# Editing a nanobody against a myxococcal carrier domain

A methionine sits amid leucine, valine and acidic side chains on a largely helical face of our target, a carrier domain-containing protein from Myxococcota. The binder is a nanobody. All structures and binding effects here come from computation, and none has been tested experimentally.

Target sequence: MTSASFGDAMTTYDETLQVTTEILKKHVDGDRTIRPNDHIQNDLGLDSLGVMELVADIEDRFHVTIPNDVLTDISTVEDVAKALVKLKAADQSASA

Starting nanobody: QVQLVESGGGLVQAGGSLRLSCAVSGRTSSILALGWFRQAPGKEREFVAGINVSDGNTYVADSAKGRFTISRDNAKNSVYLQMDSLKPEDTALYYCAALPPSRSGGSRGLLGVRYWGQGTQVTVSS

Folding the sequences together gives this model.
Amino acid sequence: MTSASFGDAMTTYDETLQVTTEILKKHVDGDRTIRPNDHIQNDLGLDSLGVMELVADIEDRFHVTIPNDVLTDISTVEDVAKALVKLKAADQSASA
Amino acid sequence: QVQLVESGGGLVQAGGSLRLSCAVSGRTSSILALGWFRQAPGKEREFVAGINVSDGNTYVADSAKGRFTISRDNAKNSVYLQMDSLKPEDTALYYCAALPPSRSGGSRGLLGVRYWGQGTQVTVSS
């Protein structure tokens, strides 16, 4: 069994969600379990400065710029992952 | 819509001081947070300092604690970063950032739109 065997079965969304969750752990107090339907502010407790910092970390990790009109649609952890998958797909099309 | 213009960067010797300014214009009455980030060549952006506007609390990154102070002048719509005891490691392009609420959420737009200034260069020589 190769080191990548389970990774081959994961969707781009699942990988993006996993990385997003890893980034969020740096911004969430304690060792709380982070779930896809958690609200970033209401459930995970990030304030406005925490959001500003989180978004910058996400953009740097994924090498994207999240447009303001996309940011307004994000409230949960899975919303971030969905937005990133969409942005990465659009970026690849523009590069081609 | 919010516009941010940074100023105050320049060349300074290690141990010196600089004061960065960020002029904030446009829809400023609803801004939730204001802050400073920096990016050195080949590095990721780093949060430096910020103000949570609702309660006035300030936060400074560990790398800058005790050396940098963030402040706001509501009358001039300006945010300042006082940088003391500067080190060569502080050399970077410094960006002002603002987080106004989203269009759909009055006071609840915490994952709202975000605006960046153009950046101002700070170079600290040894």

Numbering runs sequentially along each chain, without an antibody scheme. Every edit is to the binder, and each design is compared with the baseline, the best design so far.

At the outset, the binder's framework residue Phe37 rests against that methionine, target Met52, while binder Arg45 forms salt bridges with target Glu59 and Asp60. The binder's CDR1 and CDR2 loops meet target Leu49, and CDR3 reaches target Ile40, Val51, Asn68, Leu71 and Ile74.

## G109Y

What happens when a CDR3 glycine becomes tyrosine?

Prediction: The design ranks far lower. Binder Gly109 has no stable target contact, yet with tyrosine the complex cannot be modeled reliably. The loop may need glycine's flexibility or small size.

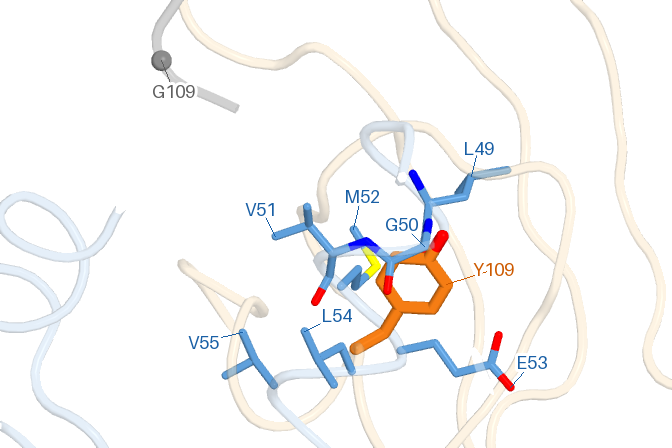
G109Y laid onto the baseline pose near target Leu49 to Val55, with the old side chain gray, the new one orange and target residues blue. Each close-up shows one of several predicted models, with close polar atoms joined by dashes; the discussion ignores those that don't recur across predictions.

## A33Y/Y115S

How does adding a ring in CDR1 and removing one in CDR3 play out?

Prediction: The pair comes out far behind, with no dependable binding arrangement. In the baseline, binder Ala33 nestles against target Ser48 and Leu49, and binder Tyr115 grazes target Asn68. Crowding at 33 is plausible, but either edit could be responsible.

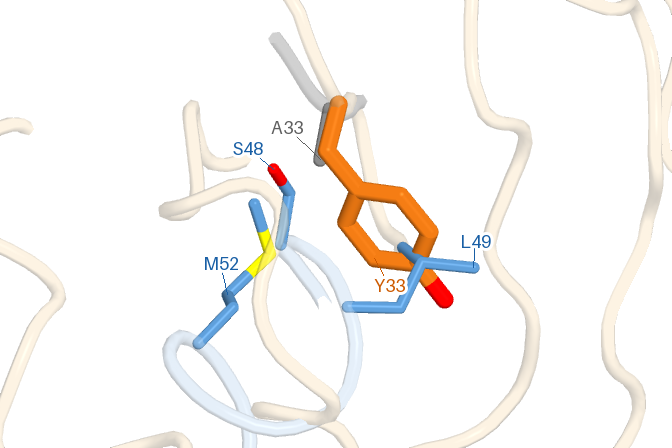
A33Y laid onto the baseline pose beside target Ser48, Leu49 and Met52.

## G35H

What does histidine do in place of a CDR1 glycine?

Prediction: It underperforms badly in silico. Binder Gly35 lies just within reach of target Met52, and with histidine the nanobody's placement becomes uncertain. There may be too little room for a ring.

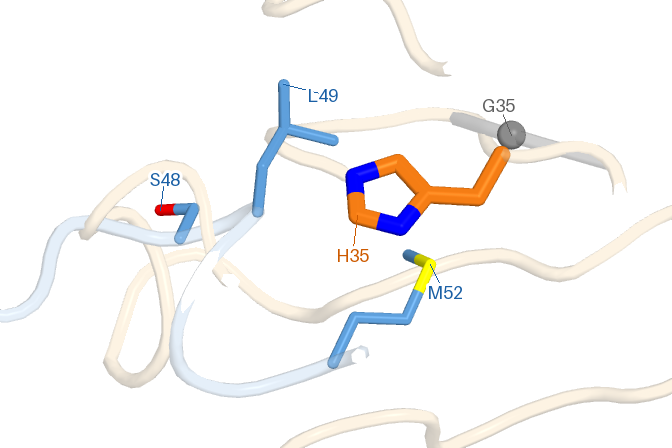
G35H laid onto the baseline pose beside target Ser48, Leu49 and Met52.

## V113E

What follows from putting a negative charge in CDR3?

Prediction: The design ranks higher, and V113E joins the baseline. Binder Glu113 lies against target Asn68, as valine did, and binder Leu99 gains contact with target Met52. A polar side chain may suit this polar neighbor, although no new salt bridge appears.

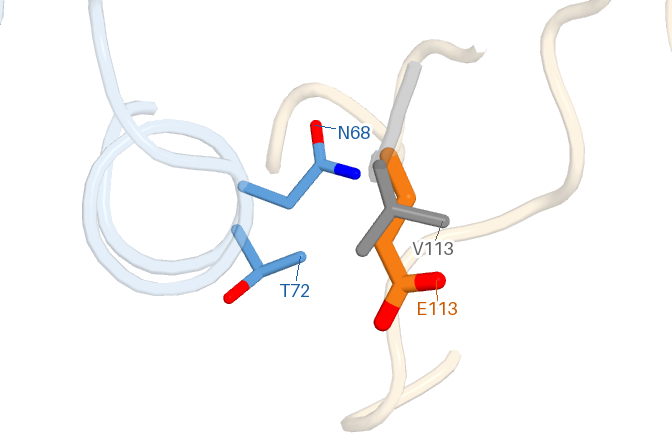
V113E with target Asn68 and Thr72.

## G35A

What does a single methyl group do at binder position 35?

Prediction: The design ranks worse. Alanine makes fuller contact with target Met52 than glycine does, and binder Ala33 and Tyr59 pick up contact with target Leu49. More contact need not help; even a methyl may strain the fit here.

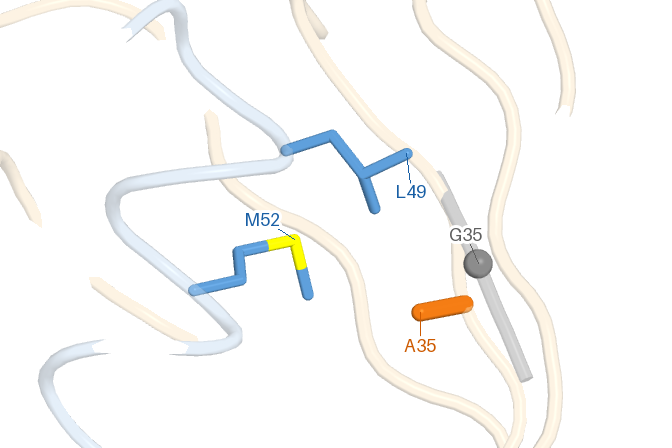
G35A with target Leu49 and Met52.

## L110G

What happens when a CDR3 leucine loses its side chain?

Prediction: The edit is advantageous and is carried forward. Binder Leu110 only skims target Gln41, Thr72, Ile74 and Ser75; glycine skims these and Leu71. Next door, binder Leu111 gains a backbone-to-backbone hydrogen bond with target Leu71, suggesting that glycine lets the main chains align better.

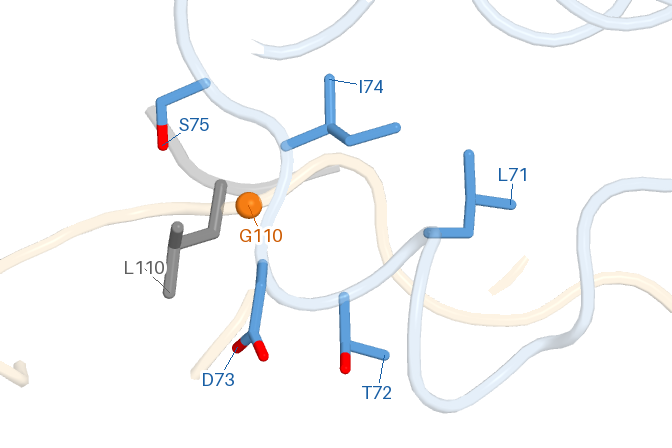
L110G beside target Leu71 to Ser75.

## R108L/R114Y

How does the design fare with leucine and tyrosine replacing two CDR3 arginines?

Prediction: It ranks far lower and yields no trustworthy complex. Binder Arg108 only brushes target Ser75. Binder Arg114 does more, touching target Val55 and Leu71, pairing with Glu59 and hydrogen-bonding through its backbone to Asn68. Tyrosine may fit that space poorly, but neither edit is tested alone.

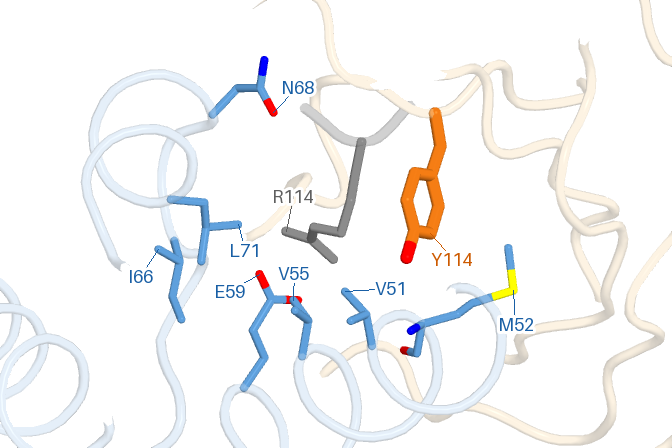
R114Y with target Val51, Met52, Val55, Glu59, Ile66, Asn68 and Leu71.

## R103P

What does a rigid proline do in CDR3?

Prediction: The design ranks about level, so the baseline stays. Neither arginine nor proline at binder position 103 holds a target contact. Binder Glu44 and Arg45 lose some packing against target Asp60 and Ala56, respectively, at no evident cost.

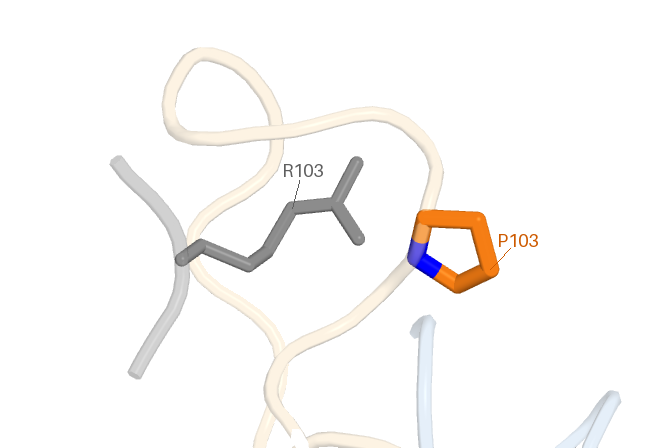
R103P, with the earlier binder laid onto the new pose and no target residue near enough to draw.

## L111Y

How does tyrosine compare with leucine at this CDR3 position?

Prediction: It is severely damaging, leaving the binding mode unresolved. Binder Leu111 sits among target Ile40, Gln41, Val51, Leu71 and Ile74, its backbone hydrogen-bonded to those of Leu71 and Ile74. Tyrosine's flat ring and polar hydroxyl may be a poor match for this mostly hydrophobic pocket.

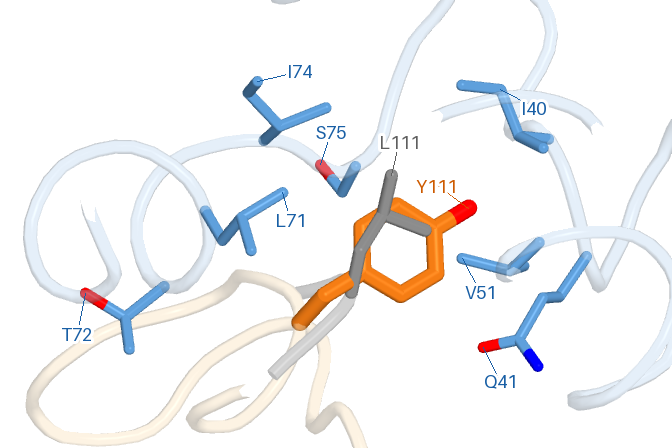
L111Y with target Ile40, Gln41, Val51, Leu71, Thr72, Ile74 and Ser75.

## R108H

What changes when this CDR3 arginine becomes histidine?

Prediction: The design outperforms the baseline in silico and replaces it. Both side chains make only glancing contact with target Ser75, so the contacts do not explain the gain.

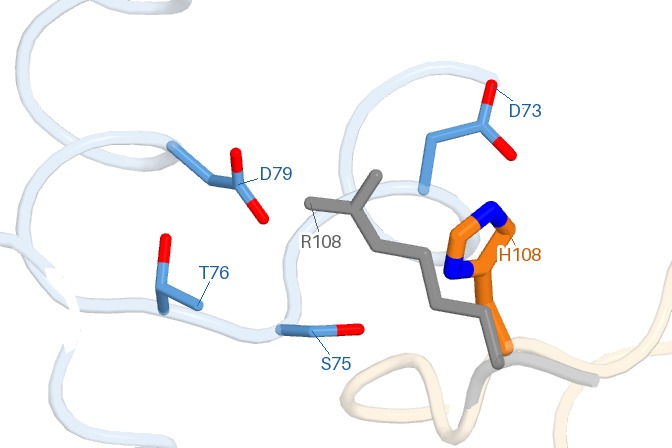
R108H near target Asp73, Ser75, Thr76 and Asp79.

## N52H

How does histidine fare in place of a CDR2 asparagine?

Prediction: It comes out far behind. Binder Asn52 rests against target Leu49, whereas histidine only grazes Asp47, Ser48 and Leu49. Binder Ala33 and Leu99 gain contact with target Leu49 and Met52, respectively, but binder Leu111 loses packing with target Leu71, and binder Glu113 with target Thr72. On this baseline, the ring may shift how the nanobody sits.

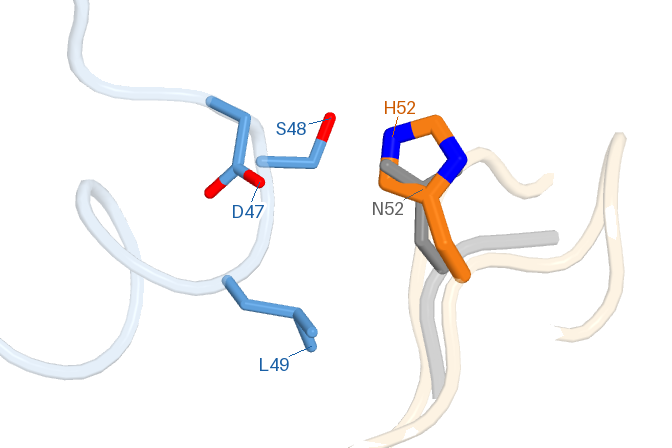
N52H with target Asp47, Ser48 and Leu49.

## P100A/R114L

What happens when a CDR3 proline becomes alanine and an arginine becomes leucine?

Prediction: The design ranks far higher, and both edits enter the baseline. Binder position 100 has no steady target contact either way. Binder Leu114 gives up arginine's salt bridge to target Glu59 and its contact with Leu71, but keeps Val55 and the backbone hydrogen bond to Asn68, and adds Met52.

Elsewhere, binder Glu44 gains a salt bridge with target Arg61 while approaching the like-charged Asp57, and binder Ala33 regains target Leu49. Binder Phe47 loses target Met52, and binder Glu113 loses target Thr72. Leucine plausibly suits the hydrophobic Met52 and Val55 surface, but removing proline could also relax the loop, so the credit cannot be assigned.

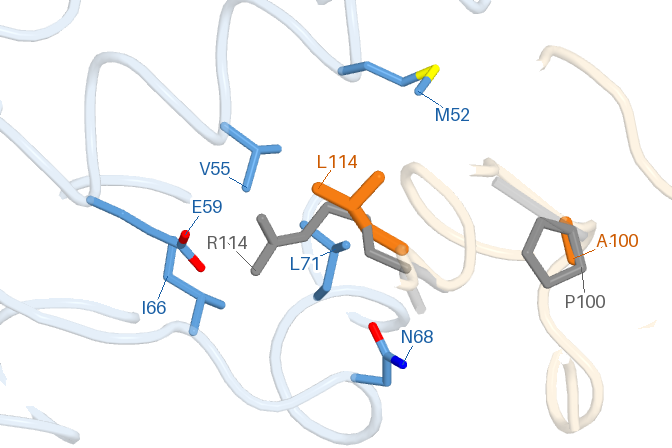
R114L and P100A, shown with target Met52, Val55, Glu59, Ile66, Asn68 and Leu71.

## L32M

What does a more flexible hydrophobic side chain do in CDR1?

Prediction: It is tolerated without a gain, and is not kept. Methionine, like leucine, only brushes target Ser48. Binder Arg45 picks up a hydrogen bond to the backbone of target Ala56, with no apparent benefit.

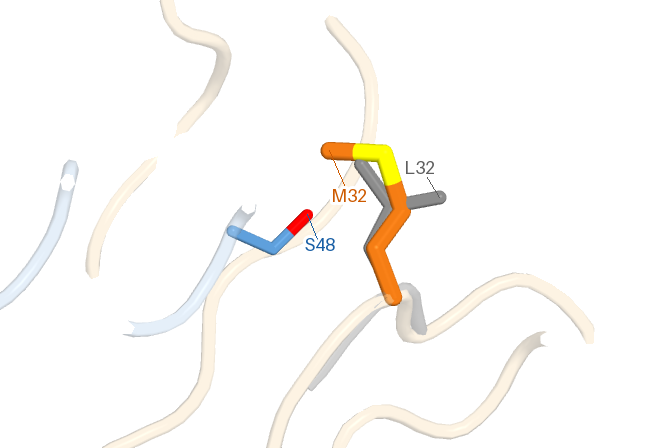
L32M with target Ser48.

## L34F

And how does an aromatic ring fare nearby in CDR1?

Prediction: The ranking hardly moves, and the baseline stands. Binder Leu34 skims target Leu49, and phenylalanine skims Leu49 and Met52. Such light contacts probably contribute little.

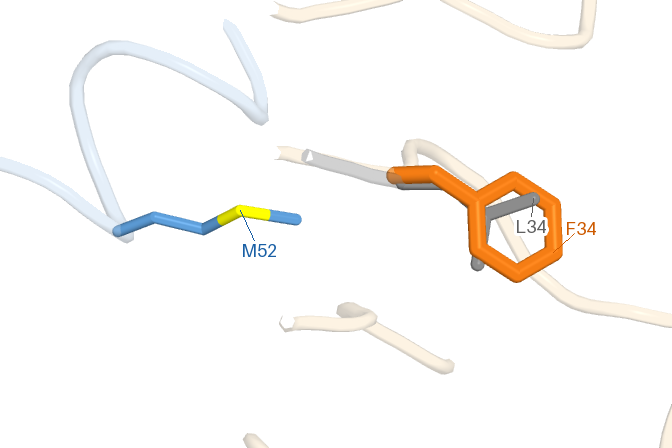
L34F with target Met52.

## G35L

What does leucine do at binder position 35?

Prediction: The design underperforms heavily in silico, with no reliable placement on the target. Alanine, histidine and leucine all rank below glycine, the larger two by far, which suggests very little space beside target Met52.

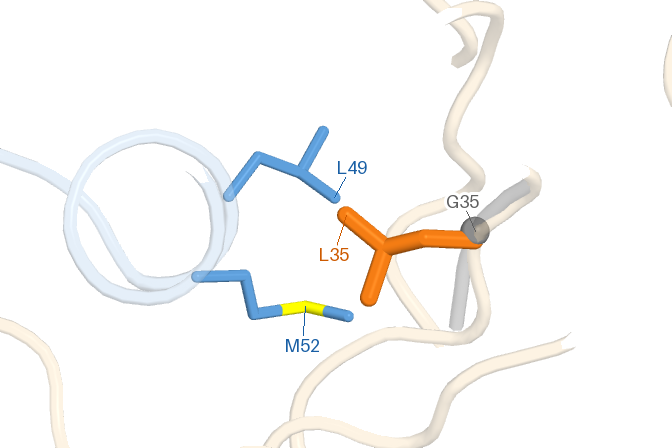
G35L laid onto the baseline pose beside target Leu49 and Met52.

## N52M/L111W

How do methionine in CDR2 and tryptophan in CDR3 work together?

Prediction: They rank worse. The binder's new methionine lies against target Asp47, Ser48 and Leu49, but lacks the hydrogen bond that Asn52 now makes to Asp47. Binder Trp111 keeps leucine's pocket neighbors and also reaches target Leu54, Val55 and Val80. However, its backbone bond to target Leu71 disappears, and binder Leu99 loses target Val51.

The pocket can therefore admit a large ring in the model, but the lost hydrogen bonds may outweigh the added packing. Either edit could carry the cost.

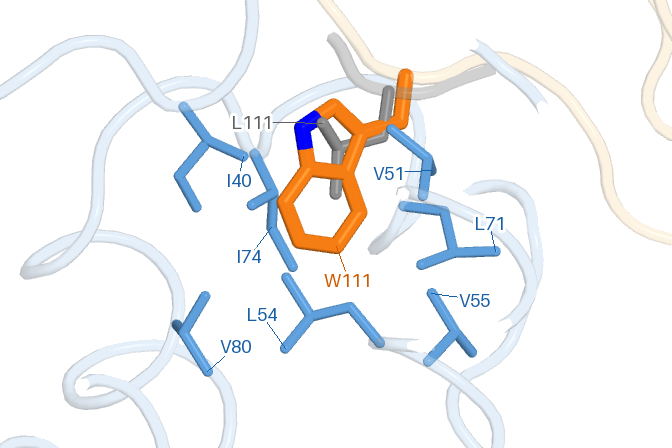
L111W with target Ile40, Val51, Leu54, Val55, Leu71, Ile74 and Val80.

## N52H/S102P

What does histidine at 52 do on the present baseline, alongside a CDR3 proline?

Prediction: The pair ranks about the same and is not adopted. Binder His52 preserves the hydrogen bond to target Asp47 and lies against Asp47 and Leu49. Binder Pro102 touches target Thr72, as serine does, and the backbone of binder Arg103 gains a hydrogen bond to that threonine. N52H alone ranked far lower earlier, so its effect seems to depend on the rest of the binder.

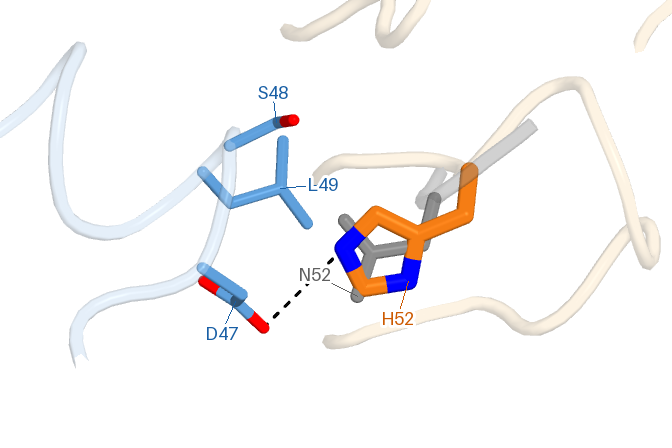
N52H with target Asp47, Ser48 and Leu49.

## N57S/S102P

How does the same proline fare with a serine in CDR2?

Prediction: The result is essentially a tie, and neither edit is kept. Binder position 57 has no lasting target contact before or after, and binder Pro102 again meets target Thr72. Binder Glu44 no longer sits close to target Asp57, yet easing that repulsion brings no net gain.

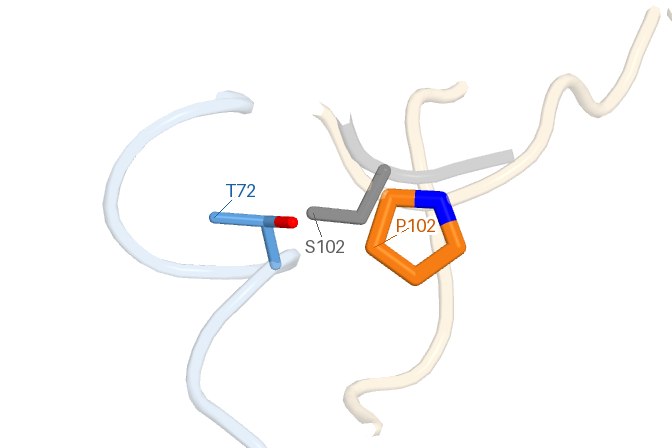
S102P with target Thr72.

## Y59W

What follows from enlarging an aromatic side chain in CDR2?

Prediction: The edit is neutral, leaving the baseline in place. Binder Tyr59 leans on target Leu49, while tryptophan only grazes it. Binder Phe47 takes up contact with that leucine and Ala33 loses it. Binder Asn52 loses its bond to target Asp47, binder Arg45 gains one to the backbone of target Ala56, and binder Glu44 moves away from target Asp57. These changes may roughly cancel.

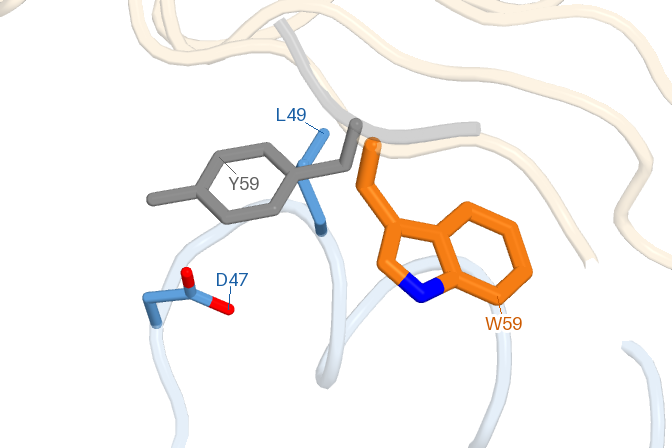
Y59W with target Asp47 and Leu49.

## What this target wants

The best design carries P100A/R108H/L110G/V113E/R114L, all in CDR3. It ranks far above the start in the prediction, and its modeled interface is confident.

Final nanobody: QVQLVESGGGLVQAGGSLRLSCAVSGRTSSILALGWFRQAPGKEREFVAGINVSDGNTYVADSAKGRFTISRDNAKNSVYLQMDSLKPEDTALYYCAALAPSRSGGSHGGLGELYWGQGTQVTVSS

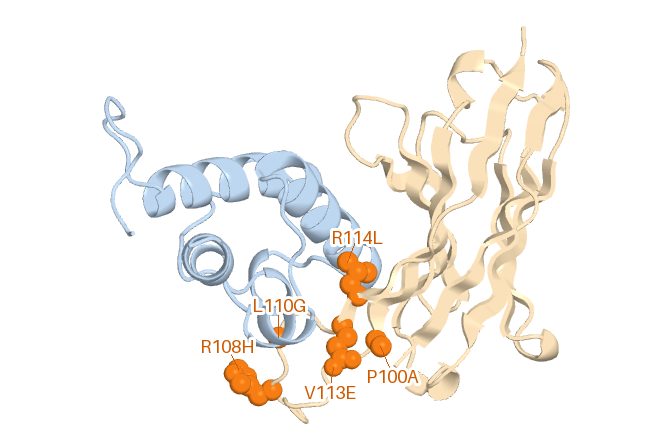
The final complex, with the target pale blue, the binder pale orange and side chains that differ from the start as orange spheres.

The predictions favor hydrophobic cover around target Met52, supplied by binder Phe37, Leu99 and Leu114, with the last tested only alongside Ala100. They favor leucine at binder 111 in the pocket of target Ile40, Val51, Leu71 and Ile74. Beside it, glycine at 110 appears to help the loop hydrogen-bond to the target's backbone from Leu71 to Ile74. Glutamate is preferred over valine at binder 113, and histidine over arginine at 108 for reasons that remain unclear.

Around this core, binder Ala33, Asn52 and Tyr59 cover target Leu49, with Asn52 also bonding to Asp47. Binder Arg45 pairs with target Glu59 and Asp60, and binder Glu44 with target Arg61, although neither framework residue is ever edited.

The predictions argue against adding a side chain at binder Gly35, placing tyrosine at 109 or 111, or assuming that histidine at 52 will behave alike in every design. Edits at binder 32, 34, 57, 59, 102 and 103 offer no evident advantage. Overall, the modeled site favors compact hydrophobic side chains and a closely fitting CDR3 backbone over added bulk.